# Designing a minibinder for the strands of a bacterial transferase

A protein surface made of short strands and loops poses a mixed chemical problem. Its backbone groups need hydrogen bond partners, its hydrophobic side chains favor being covered, and the polar residues between them are costly to pull out of water. The target here, a bacterial transferase, presents such a site, and the binder is an 80-residue miniprotein.

Target sequence: MGNNCVFTNTNIGNYCSISSNVEIISGTHPTRNYVSTHPVFYSKETPLRFSYVNFTSFNEHKLTEEGHSLDIGNDVWIGNHVCILEGVTIGDGAIIAAGSMVVKDVAPYSIVGGVPAKLIRKRFSDTEISKLQQLKWWFWSQEKIKENLENFSNILDFLEVYTKSNA

Starting binder: SVTVTFDLGGFTVSITLERDERNPDRARLDLIIERNSDSDSNPSSRDSRIDIFFVRDPDDSDKYKIYISINGESRLIIVR

Computed backbone of the complex, before any changes:
Amino acid sequence: MGNNCVFTNTNIGNYCSISSNVEIISGTHPTRNYVSTHPVFYSKETPLRFSYVNFTSFNEHKLTEEGHSLDIGNDVWIGNHVCILEGVTIGDGAIIAAGSMVVKDVAPYSIVGGVPAKLIRKRFSDTEISKLQQLKWWFWSQEKIKENLENFSNILDFLEVYTKSNA
Amino acid sequence: SVTVTFDLGGFTVSITLERDERNPDRARLDLIIERNSDSDSNPSSRDSRIDIFFVRDPDDSDKYKIYISINGESRLIIVR
């Protein structure tokens, strides 16, 4: 297996770090009301190049509200060998641990992991998270970030400086 | 939309970027990264790393910057 990444129809924000062998798992099968999960019964086009039907009756793709296979926020880190189900939104500042299977939305500043991925912890307190999301430092000019690099190493110092002077 | 294809870090990279009409601070991205054929030169699997920075230029709303790094080799793609 090579070190491949395949993202299609993915909405992405600033400062994301995505590791090797990360992919979106697309294409769903009806599991609740259809008698069979085989696409010859509900899809005009199948991987077999034939079908029993002449029209498609089930939507094989789950998309986000904005119409994307995946929405990724800002300052997101995705570890090696992560699979993400189509239609998921990953919130700002989230971390996806290596080897995880993400099957539902990830809240901002959450660290998740496992198969299926579950919350491990939040990166910061709820108050700190709220301040970071209001501040939206990922939209600062590069010059502003460079002038203030010293403060990025400590969340308390960062928020004390920038919530006072920018509020 | 804009599509660019190039080699980087032993991989072939294809990037398609399209402006998000509803959220102009974001973009729609198609990214395909595949190892070049017959390459068996990665001495450490933990060192394989892909980093993507997407930044919409705050001073030029028509300009997006994509920084991609694969195994320590980097490229900046500027898309308007």

All the structures are computed predictions, and every outcome comes from evaluating a modelled interface, with nothing measured.

In the starting model, the binder's third strand pairs with the target's backbone between target C5 and I12, while its fourth strand lies along target residues I12 to S20. Each step is compared with the parent sequence, the best design up to that point. Residues belong to the binder unless marked as the target's.

## Step 1: N23D and L29G

N23 is a loop residue with no consistent target contact. L29, on the third strand, pairs its backbone with target T10 and rests against target I12.

The predicted effect is negative, and the variant finds no reliable placement on the target. Glycine removes a hydrophobic side chain and loosens a strand, which makes L29G the likelier cause, though N23D may contribute.

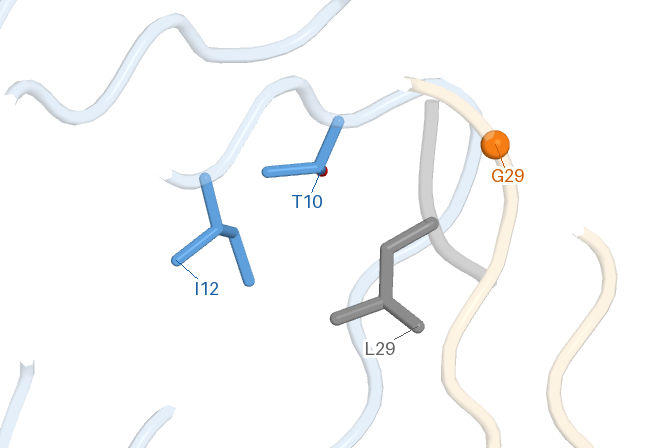
L29G beside target T10 and I12, with the old side chain in gray, the new one in orange and target residues in blue. Dashes in these pictures mark polar contacts in a single prediction; the discussion ignores those that don't recur across predictions.

## Step 2: F11Y and V55I

F11, on the second strand, lies against target N3, and V55, on the fourth, against target N14.

Both substitutions together are predicted to be tolerated, and the parent sequence stays. Y11 contacts and hydrogen bonds to target N4, and I55 shifts to target Y15. Meanwhile S48 loses its backbone hydrogen bond to target S20, so gains and losses may cancel.

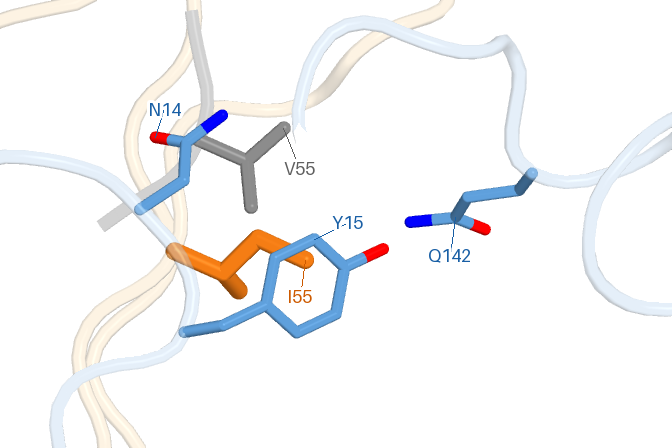
V55I with target N14, Y15 and Q142.

## Step 3: A27N and R28N

These neighbors sit on the third strand, where A27 pairs its backbone with target I12 and R28 leans on target N9.

The variant ranks about level with the parent sequence and is not kept. N27 preserves the pairing, and N28 hydrogen bonds to target N11 and H68. Such bonds may add little because the same groups could otherwise bond to water.

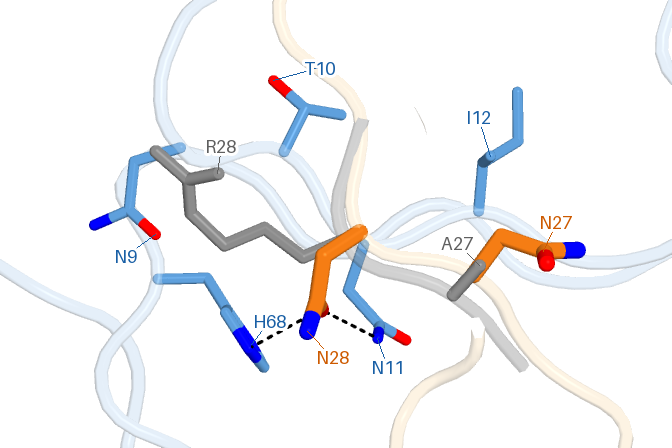
A27N and R28N along target N9 to I12, with target H68.

## Step 4: L31F and P58K

L31 meets target F7 through both backbone and side chain. P58, in the loop after the fourth strand, rests on target S141.

This pair is predicted to be damaging, and the complex cannot be modelled with confidence. Phenylalanine could crowd target F7, or losing proline could relax a useful loop shape, but neither is tested alone.

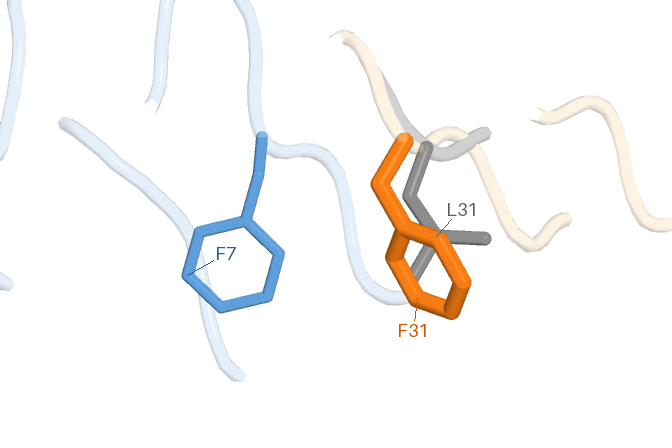
L31F next to target F7.

## Step 5: I32T and R49Q

I32, on the third strand, only grazes target C5 and V6. The loop residue R49 is similarly peripheral to target S17 and S20.

The predicted effect is neutral, leaving the parent sequence in place. T32 brushes target N3 and C5, and Q49 brushes target S19. Neither side chain seems to carry much of the interface.

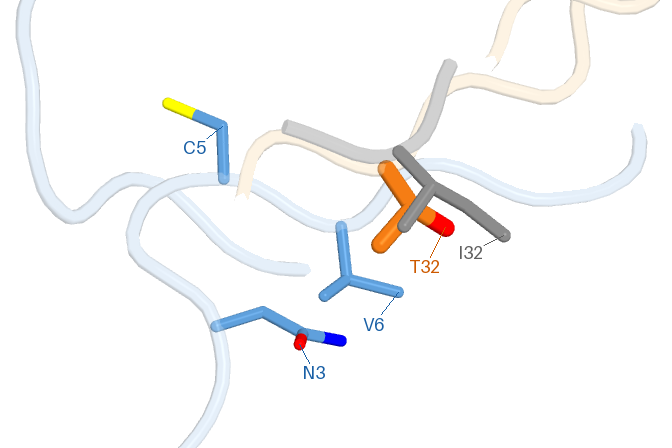
I32T near target N3, C5 and V6.

## Step 6: Y64W and K65H

On the fifth strand, Y64 has no lasting contact with the target, and K65 just reaches target Q142.

The variant comes out ahead in the prediction and becomes the parent sequence. W64 lies against target G13 and N14, while H65 makes no regular contact. Glycine leaves the target's backbone exposed, so a broad indole ring plausibly covers it well, although the credit belongs to the pair. On the fourth strand, F53 now contacts target S17 and F54 reaches target C16.

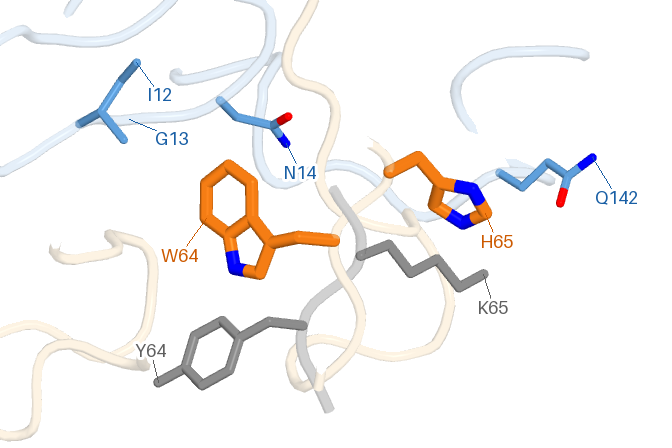
Y64W and K65H with target I12, G13, N14 and Q142.

## Step 7: R28I

In the new parent sequence, R28 makes only glancing contact with target N9, T10, N11 and H68.

Isoleucine is predicted to be advantageous and is carried forward. I28 settles against target N9, N11 and H68. Next door, L29 adds backbone pairing with target N9 and trades its contact with target I12 for one with target F7.

Asparagine brought hydrogen bonds to this position in step 3 without a net gain. The likely lesson is that a compact, branched side chain that favors strands can suit even polar surroundings.

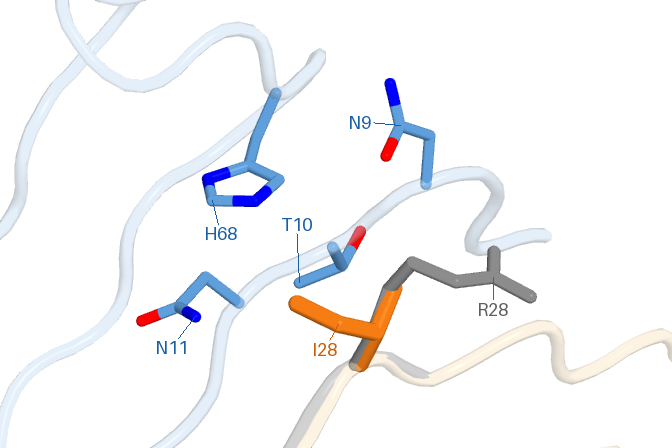
R28I among target N9, T10, N11 and H68.

## Step 8: S48A and R56K

S48, in a loop, hydrogen bonds through its backbone to target S20. R56, on the fourth strand, does the same with target N14.

The prediction shows no real change, so neither is adopted. Both bonds survive, as backbone bonds can when side chains change, and K56 also rests against target N14.

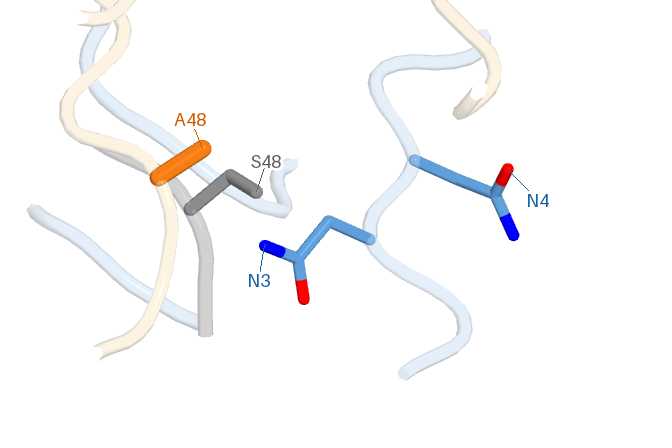
S48A near target N3 and N4.

## Step 9: F53I

The ring of F53, on the fourth strand, lies against target S17.

This variant ranks lower than the parent sequence. I53 only skims target C16 and S17, suggesting that the shorter side chain cannot cover the surface that the flat ring does.

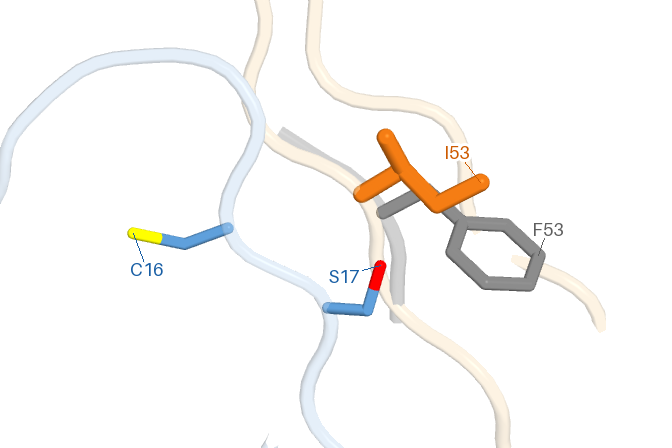
F53I beside target C16 and S17.

## Step 10: L29I and D30G

L29 contacts target F7 and pairs with the backbone of target N9 and T10. D30 hydrogen bonds to the backbone of target N9.

The pair comes out behind in the prediction. I29 keeps the pairing but turns toward target T10 and I12, G30 loses the hydrogen bond, and I28 slips off target N11. Altered packing and a more flexible strand are both plausible causes.

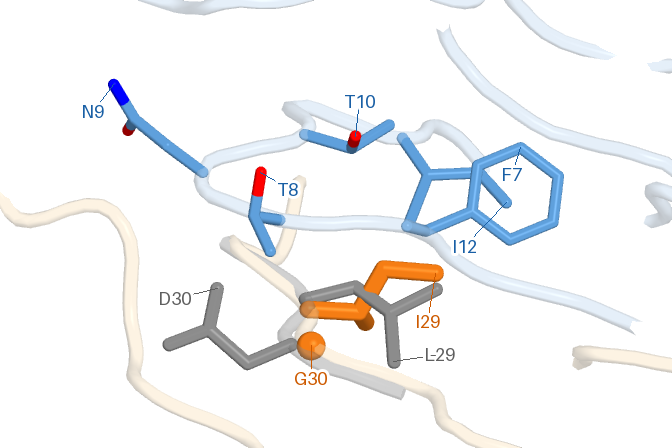
L29I and D30G along target F7 to T10, with target I12.

## Step 11: D30H and D47A

D30 bonds to the backbone of target N9, and the loop residue D47 hydrogen bonds to target H81.

The predicted effect is strongly negative, and no dependable binding arrangement emerges. Both variants that replace D30 fare worse, hinting that its small carboxylate matters. Each carries a second substitution, however, and here losing the bond to target H81 could also be responsible.

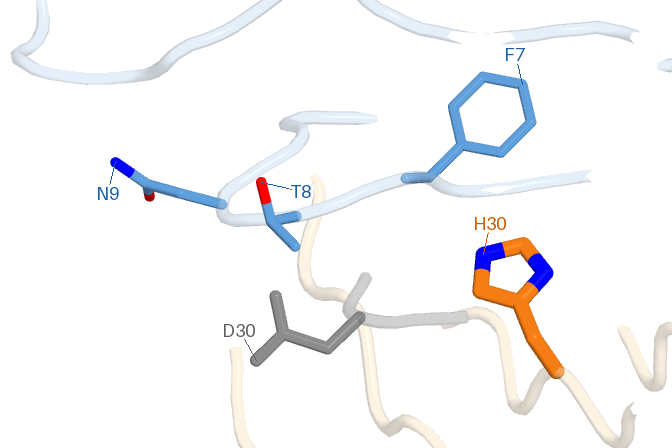
D30H with target F7, T8 and N9, the variant overlaid on the parent sequence's pose.

## Step 12: R22K

R22 reaches from a loop to form a salt bridge with target E66.

Lysine is predicted to be tolerated, with no gain, and R22 stays. K22 hardly reaches target E66, while small contacts appear elsewhere, including I52 against target I18. The salt bridge may be worth little, or these contacts may offset its loss.

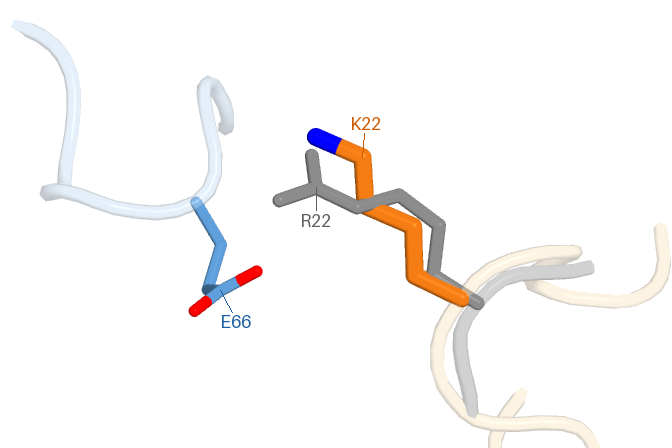
R22K and target E66.

## Step 13: I52P and F54L

Both positions lie on the fourth strand. I52 pairs with the backbone of target I18. F54 pairs with target Y15 and C16, and its ring sits against target I12, C16 and I18.

The variant ranks far lower. P52 touches target I18 but loses the pairing, L54 keeps only marginal contacts, and I50 and F53 lose interactions too. Proline has no backbone NH to donate and leucine fills less space than phenylalanine, so either could unseat the strand.

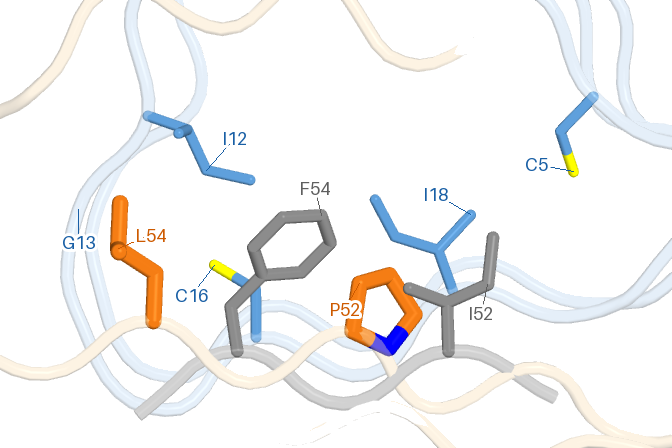
I52P and F54L with target C5, I12, G13, C16 and I18.

## Step 14: D51E and R56A

D51, on the fourth strand, sits at the fringe of target I18 and S19. R56 bonds through its backbone to target N14.

Together they are predicted to be severely damaging. E51 remains peripheral and A56 keeps the backbone bond, but F54 loses target I18 and W64 loses target N14. Since lysine is tolerated at 56, a long or positive side chain may help there. The contacts do not fully explain so large a drop.

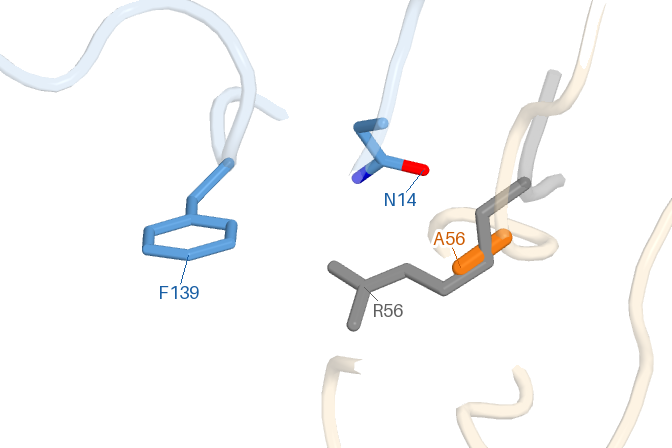
R56A with target N14 and F139.

## Step 15: I33Y

I33, on the third strand, both pairs with target C5 and rests its side chain on it.

Tyrosine comes out behind in the prediction. Y33 pairs with target N4 and hydrogen bonds to the backbone of target N21, but gives up both interactions with target C5. The new polar bond apparently fails to repay the loss of a close hydrophobic fit.

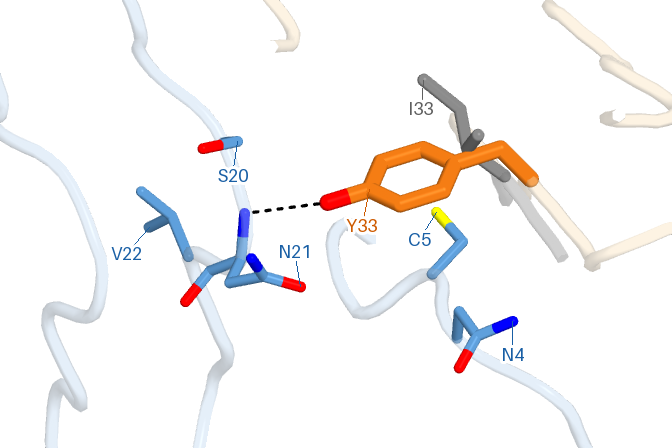
I33Y with target N4, C5, S20, N21 and V22.

## Step 16: W64E

W64 covers target G13 and N14 from the fifth strand.

The predicted effect is sharply negative, and the model no longer places the binder with confidence. Tyrosine supports a complex without steady contact here, so lost packing is probably only part of the reason. A charge may be unwelcome beside this backbone, or the binder's fold may need an aromatic residue.

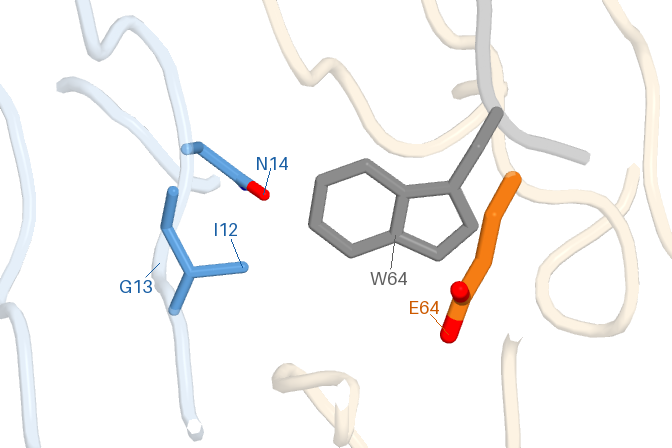
W64E beside target I12, G13 and N14.

## Step 17: A27L and H65Y

A27 pairs its backbone with target I12, while H65 has no persistent target contact.

The variant ranks higher and becomes the parent sequence. L27 keeps the same pairing, and Y65 also stays clear of the target. New contacts form elsewhere: D30 with target T8, I52 with target I18 and D59 with target Q142. Both new residues suit strands and might steady the sheet, but their own contacts do not explain the gain.

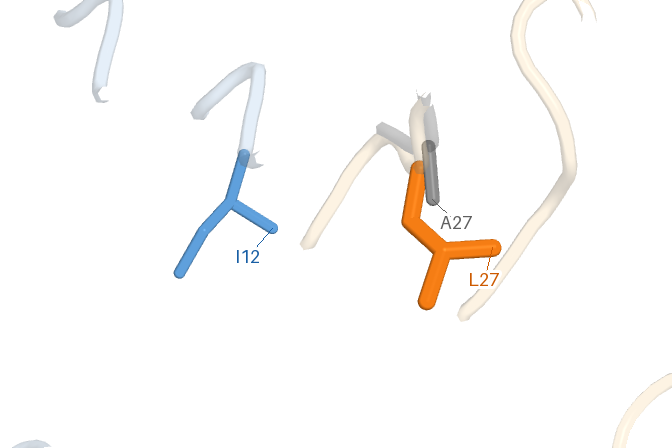
A27L next to target I12.

## The resulting design

The best design overall comes from step 17 and differs from the start by A27L, R28I, Y64W and K65Y. It ranks far above the starting binder, and its interface is predicted with confidence.

Final binder: SVTVTFDLGGFTVSITLERDERNPDRLILDLIIERNSDSDSNPSSRDSRIDIFFVRDPDDSDKWYIYISINGESRLIIVR

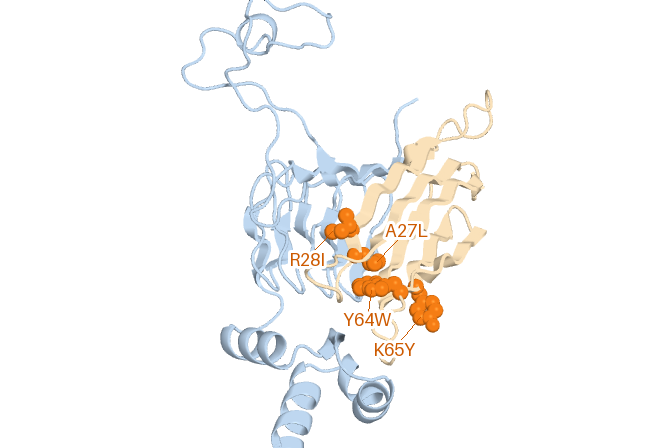
The whole final complex, with the target in pale blue, the binder in pale orange and side chains that differ from the start as orange spheres.

## What this target wants from a binder

The predictions favor backbone pairing along both contacting strands: binder positions 27, 29, 31 and 33 against target N4 to I12, and positions 50, 52 and 54 against target Y15 to S20.

Substitutions made alone support isoleucine at 28 against target N9, N11 and H68, isoleucine at 33 on target C5, phenylalanine at 53 over target S17, and an aromatic residue at 64, where tryptophan covers target G13 and N14. Paired substitutions more tentatively favor leucines at 29 and 31 around target F7, aspartate at 30, phenylalanine at 54 and a long basic residue at 56. Positions 11, 22, 32, 48, 49 and 55 accept the modest changes tried.

The predictions argue against glycine or proline within the pairing strands, a negative charge at 64, and exchanging close packing for an extra side-chain hydrogen bond.